Mutating a minibinder against a bacterial RecO protein

We start with a 63-residue minibinder that sits with its second and third helices against its target, a bacterial protein containing the N-terminal domain of the DNA replication and recombination mediator RecO.

Starting design: MTKEERIKKYVKKYFKLSGDYQEGILEAFKEAKEDGVIEKEDEKEMLKVLFKEFKKLMYNKEN

Target: MKKDTTQTDALVLRSYPSGENDCIYRLLTPNLGKISAIAKGVKRSKRRFSSFPEPFDIGQAELQQGRGELYLFNGFVPKRTMIRLRESLSLFSTSCVLCEAFDALSQEDSLENAEALYLTAVDGLQALSDHSSTPDFIYRAAAHALRRLLRLHGFLEERRDTSTLTLQEEWEWVLSRVEAVIERPLKTRLYS

Modelled complex:
Amino acid sequence: MKKDTTQTDALVLRSYPSGENDCIYRLLTPNLGKISAIAKGVKRSKRRFSSFPEPFDIGQAELQQGRGELYLFNGFVPKRTMIRLRESLSLFSTSCVLCEAFDALSQEDSLENAEALYLTAVDGLQALSDHSSTPDFIYRAAAHALRRLLRLHGFLEERRDTSTLTLQEEWEWVLSRVEAVIERPLKTRLYS
Amino acid sequence: MTKEERIKKYVKKYFKLSGDYQEGILEAFKEAKEDGVIEKEDEKEMLKVLFKEFKKLMYNKEN
């Protein structure tokens, strides 16, 4: 039987429990696009994961494509844990908004713009981490990432001039644009 | 009861009610802050406790 194992860089966008022993992950990858993967028995095995993957983690994922719609998540080697993004509510909530937006606007299993989407998300989270002590720069970094996300999908016109807006006004404007495209509120926006 | 023990209660509540890690943490934090358990001065330390307790439930869960 031929082995369908793949290794790829990945950003963890979401994680949630599945049953008593498993976790489901939403991963953004440059090579496979956005995918869903299940880590079966993750609560019982320390040897497959040196640490449990968490949202905002960036590293190399070992995946196996089965016959179903979920990849099997067999291993993860972290490269960046983004610890600073968990050090304040504003950083955590803003990072959650970014991950929710990238999740909502990335088509699952699509290779279109996959590398650019991955790099844009990683750069956005890294910029938030780098500017963690200056609240105005948090808004600027986050808005920049979401504008690039919208442009990659053709939802943002290049000639739109937002230079007269304050940083907070620009943040609110870009969030409203994302919500208009996805036709629903961003759930994590309420906590930012 | 210490603040850490009170945080565990919020974590258990929102772990059961929420659909994912991020939403559960945000909801737990919001209610703990509204109740005065998390204050501006100790937000960083209490957030660390909140993440630690959520991580235990995600990866070492016993109901």

The binder's helix 2 lies across a largely hydrophobic target surface around Pro55, Phe92 and Cys96. Helix 3 runs from target Ser88 past Glu54 to Cys23, and binder Asp20, in a loop, forms a salt bridge with target Arg14. All structures and binding effects here are computed, not measured. Each variant is built on the template, our best design so far, and compared with it.

1. We begin with Tyr21Asp and Lys44Tyr, and predicted affinity decreases sharply. On helix 2, Tyr21 rests against target Pro55 and hydrogen-bonds to Glu54 and the Ser15 backbone. Aspartate loses both bonds and only grazes the proline, while position 44 still meets target Glu87. The likelier culprit is therefore a short, charged side chain replacing a ring.

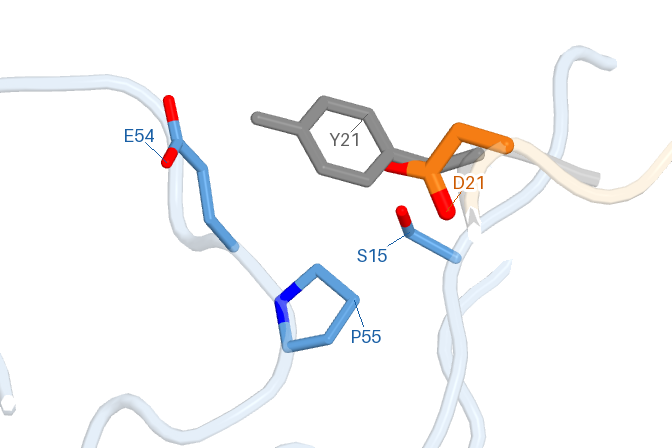
Tyr21Asp beside target Ser15, Glu54 and Pro55, with the old side chain gray, the new one orange and target residues blue. Only one of the repeated predictions is pictured each time, with dashes for its possible hydrogen bonds; the text follows the consensus of the predictions, so the two can differ.

2. A variant with Asp20Ser, Glu23Trp, Lys55Asn and Met58Ile underperforms in silico. The salt bridges to target Arg14 and Glu54 disappear, although Asn55 makes a hydrogen bond to the latter, and position 58 withdraws from the target strand at Ser15 to Pro17. The tryptophan's new contacts apparently cannot compensate.

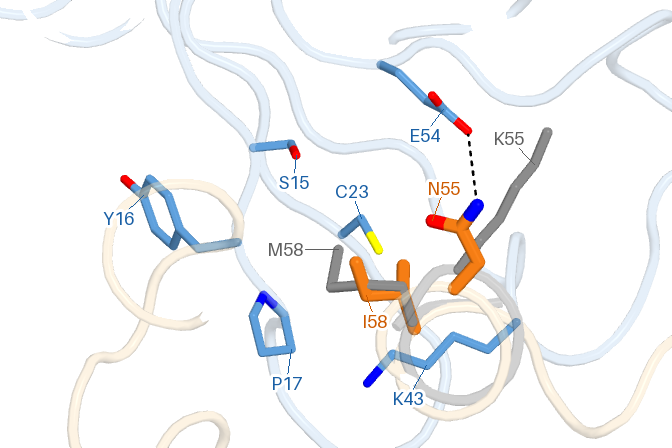
Met58Ile and Lys55Asn, with target Ser15 to Pro17 and Glu54.

3. Together, Tyr21Trp and Leu47Phe are expected to hurt binding. Tryptophan keeps the backbone bond to target Ser15 but drops the hydrogen bond to Glu54, while Phe47 adds contact with target Arg86 and Phe92. The larger rings may fit less comfortably, but the contacts offer no clear explanation.

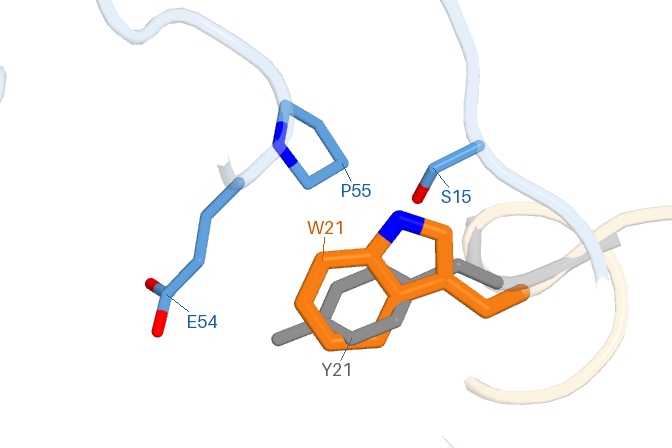
Tyr21Trp among target Ser15, Glu54 and Pro55.

4. Next come Glu23Ser and Lys55Arg, and predicted affinity increases. Ser23 settles against target Lys187, which the glutamate only brushes. Arg55 preserves the salt bridge with target Glu54, despite lying near the like charge of Arg86. These modest changes do not tell us which mutation helps, and both pass into the new template.

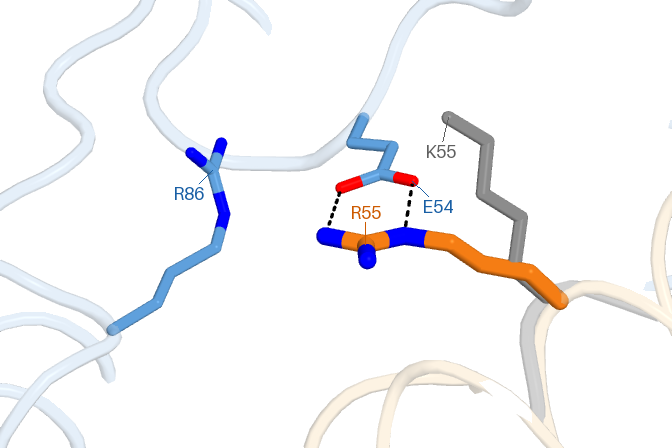
Lys55Arg with target Glu54 and Arg86.

5. The combination of Ser23Ile, Phe54Met, Met58Ile and Asn60Gly is predicted to be tolerated, with no clear change. Ile23 still meets target Lys187, and binder position 54 has no stable partner on the target. Ile58 loosens from the target strand and Tyr21 loses its backbone bond there, perhaps offset by new hydrogen bonds to target Tyr191 and Leu89. We keep the template.

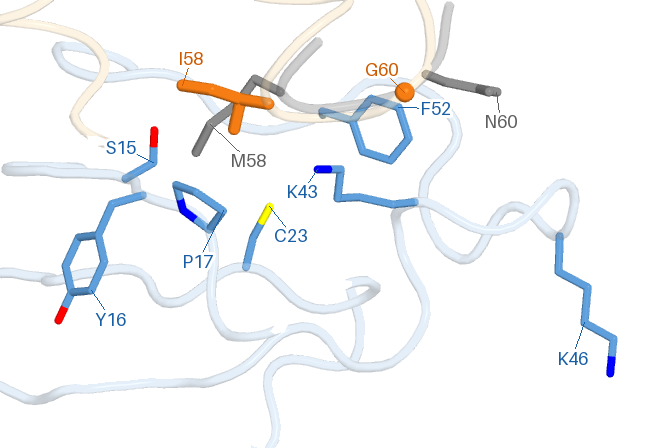
Met58Ile and Asn60Gly, with target Ser15 to Pro17, Cys23 and Lys43.

6. With Phe15Met, Asp20Tyr, Glu27Ala and Leu57Gly, the design underperforms in silico. Tyr20 lies against target Arg14 but has no charge to sustain the salt bridge. Met15 gives up target Pro17, and Gly57 loses a backbone hydrogen bond to target Lys43. Any of these losses could contribute.

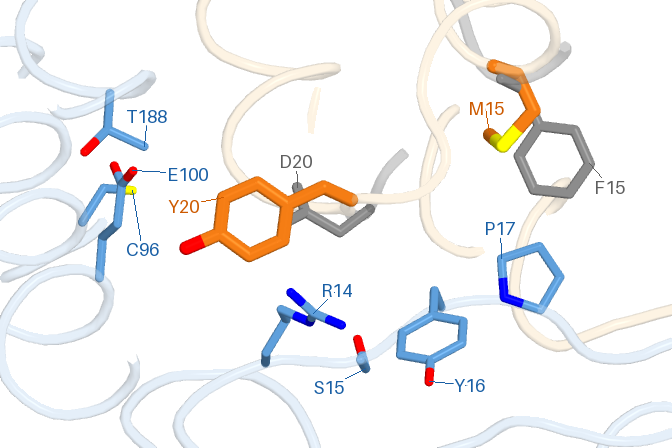
Asp20Tyr and Phe15Met, with target Arg14, Pro17 and Thr188.

7. Now take Asp20Asn, Leu26Val, Leu47Ile and Asn60Phe, a set predicted to be severely damaging. On helix 2, Leu26 spans target Phe92, Ser93, Cys96, Thr188 and Tyr191, whereas the shorter valine reaches only Phe92 and Ser93. Neutral Asn20 also forfeits the salt bridge to target Arg14, so lost packing and lost charge pairing plausibly add up.

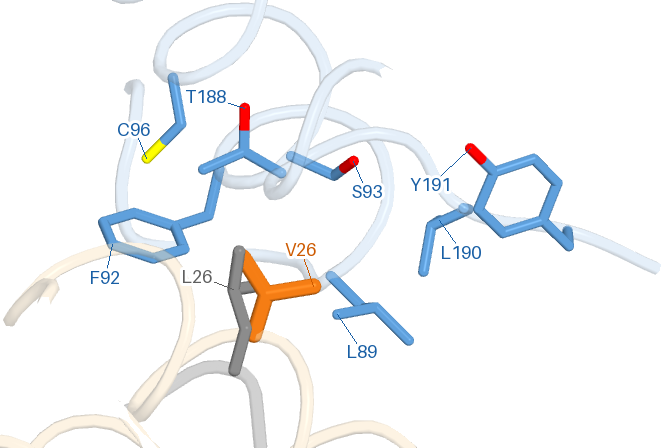
Leu26Val with target Phe92, Ser93, Cys96, Thr188 and Tyr191.

8. Tyr21Phe with Met58Thr leaves predicted affinity about level. Phe21 retains the backbone bond to target Ser15 and the contact with Pro55, suggesting that the tyrosine's hydroxyl is dispensable. Thr58 trades packing along the target strand for a backbone hydrogen bond to target Lys43. The template is unchanged.

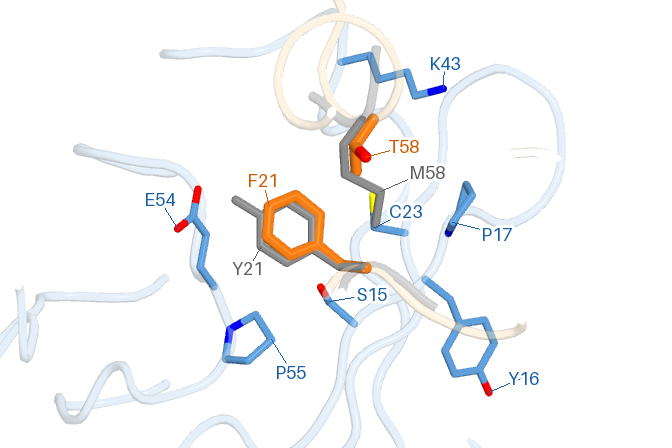
Tyr21Phe and Met58Thr, with target Ser15 to Pro17, Lys43 and Pro55.

9. Pairing Ser23Thr with Leu47Ile is expected to hurt. Thr23 slips away from target Lys187, and binder Leu57 loses its bond to target Lys43. Yet Ile47 still touches target Ser88, and hydrogen bonds appear elsewhere. Both new side chains branch close to the backbone, which helices tend to disfavor, though isoleucine at 23 is tolerated in variant 5. The cause remains uncertain.

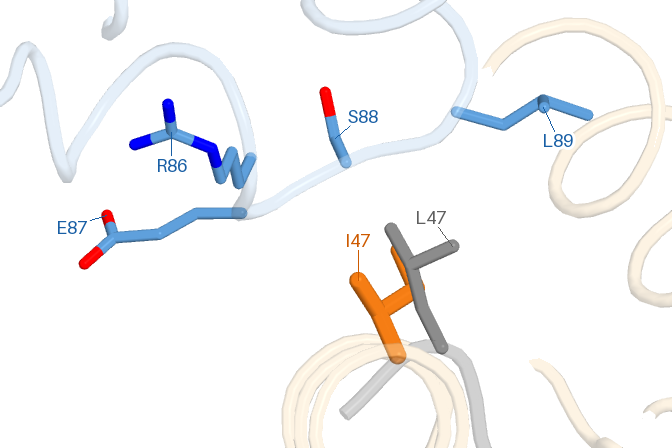
Leu47Ile beside target Arg86 to Leu89.

10. When we introduce Ser23Tyr and Leu47Arg, predicted affinity decreases. Tyr23 spreads over target Arg14, Glu100, Lys187 and Thr188, and Arg47 hydrogen-bonds to the target backbone at Arg86 and Glu87. Meanwhile, other binder residues lose contacts with target Arg14, Tyr191 and Lys43. Those losses, or the cost of stripping water from arginine, may outweigh the gains.

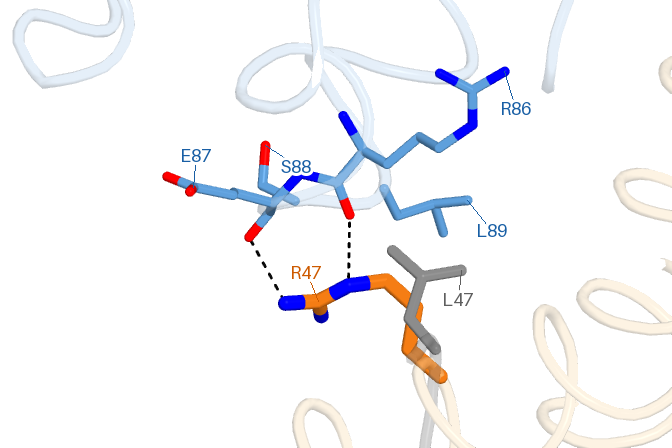
Leu47Arg alongside target Arg86, Glu87, Ser88 and Leu89.

11. Asp20Val and Leu26Ile are jointly predicted to be damaging. Valine cannot form the salt bridge with target Arg14, and Ile26 keeps most of leucine's neighbors but misses target Tyr191. Again a setback accompanies the loss of Asp20, which suggests that its charge matters without isolating the effect.

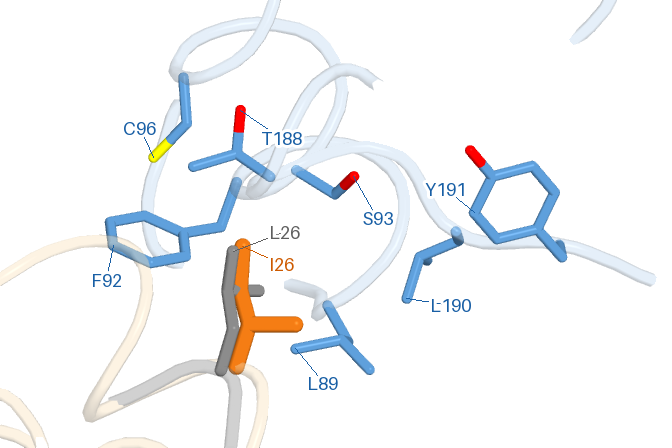
Leu26Ile with target Phe92, Cys96, Thr188 and Tyr191.

12. The variant carrying Leu47Gln and Tyr59Val underperforms by a wide margin in silico. At the end of helix 3, Tyr59 touches target Cys23, Phe52 and Glu54 and hydrogen-bonds to the Pro53 backbone. Valine keeps only Phe52. Since Gln47 holds on to target Ser88 and adds a hydrogen bond, losing the tyrosine's reach looks the likelier cause.

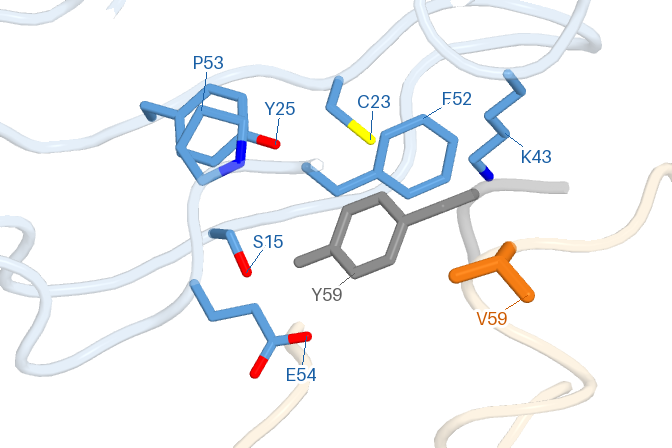
Tyr59Val with target Cys23, Phe52, Pro53 and Glu54.

13. We turn to Tyr21Phe, Gln22Leu, Phe51Ile and Asn60Gly, which together are predicted to be advantageous. Gln22 hydrogen-bonds to the backbone of target Leu13 and touches Pro55 and Cys96. Leucine gives up that bond but adds target Phe56, Phe92 and Cys99, a nonpolar pocket that plausibly suits it better than an amide. Phe21 keeps its backbone bond, Ile51 retains target Arg86 and Phe92, and position 60 stays peripheral. Leu22 is thus a tempting explanation, though never tested alone. All four mutations enter the template.

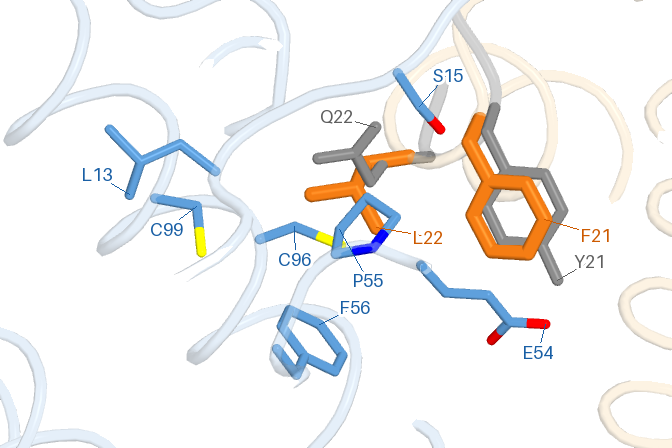
Gln22Leu and Tyr21Phe, with target Leu13, Ser15, Pro55, Phe56, Cys96 and Cys99.

14. Adding Leu22Met, Leu47Asp, Arg55Tyr and Leu57Tyr is expected to hurt badly. Met22 stays in the pocket but loses target Phe92, and Asp47 lets go of both Phe92 and Ser88. Tyr55 exchanges the salt bridge with target Glu54 for a hydrogen bond to Arg86, while Tyr57 makes no lasting contact. Thinner hydrophobic packing and the missing charge pair may both be responsible.

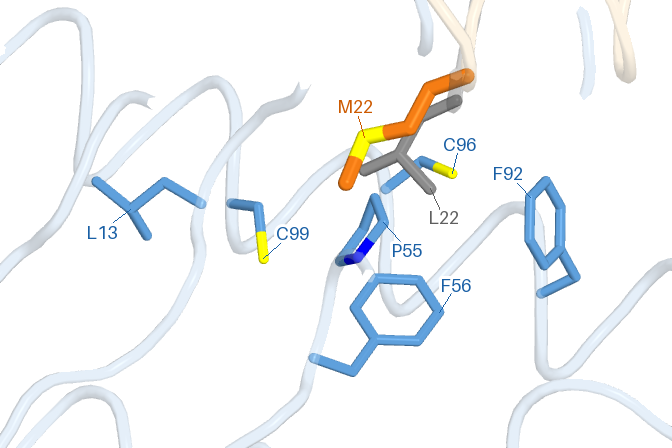
Leu22Met among target Pro55, Phe56, Phe92, Cys96 and Cys99.

15. With Gly19Ser, Phe21Met, Glu27Ile and Tyr59His, predicted affinity decreases. Met21 keeps the backbone bond but no longer lies against target Glu54 and Pro55. His59 loses target Cys23 and the bond to Pro53, and Ile27 finds no stable partner. Ser19 gains hydrogen bonds to target Arg14 and Lys187, apparently too little to make up the difference.

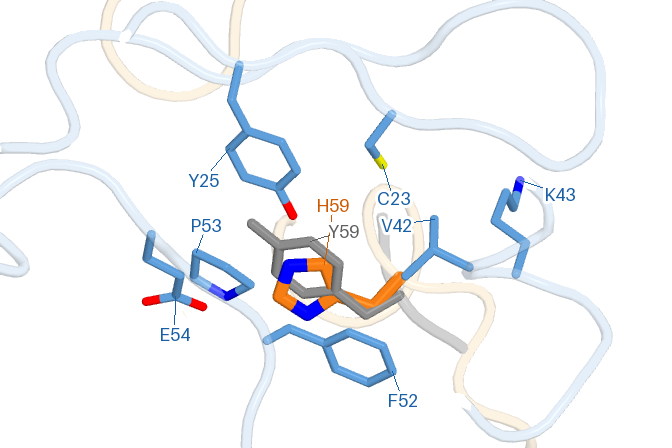
Tyr59His with target Cys23, Phe52, Pro53 and Glu54.

The best design overall is variant 13, which far outperforms the start in silico and has a confidently predicted interface. It carries Tyr21Phe, Gln22Leu, Glu23Ser, Phe51Ile, Lys55Arg and Asn60Gly.

Final design: MTKEERIKKYVKKYFKLSGDFLSGILEAFKEAKEDGVIEKEDEKEMLKVLIKEFRKLMYGKEN

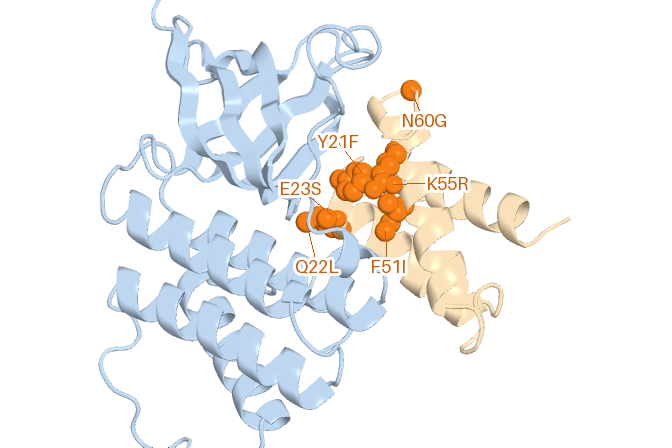
The final complex, with the target pale blue, the binder pale orange and side chains that differ from the start as orange spheres.

So what does this target want? Every variant combines mutations, so preferences at single positions are inferences. On the binder's helix 2, the predictions favor a hydrophobic face: phenylalanine or tyrosine at 21 against target Pro55, leucine at 22 in the pocket by target Phe56 and Cys99, and leucine at 26 stretching from target Phe92 to Tyr191. On helix 3, they favor leucine at 47 beside target Ser88 and tyrosine at 59, long enough to reach the backbone of target Pro53.

Around that core, the predictions favor complementary charges, with aspartate at 20 for target Arg14 and a positive residue at 55 for target Glu54. Arginine at 55 fares well alongside serine at 23, while binder positions 58 and 60 appear more forgiving. The changes to avoid, by these predictions, are removing either salt bridge, shortening 26 or 59, putting aspartate, methionine or tryptophan at 21, and replacing Leu47, even with a residue that touches more of the target.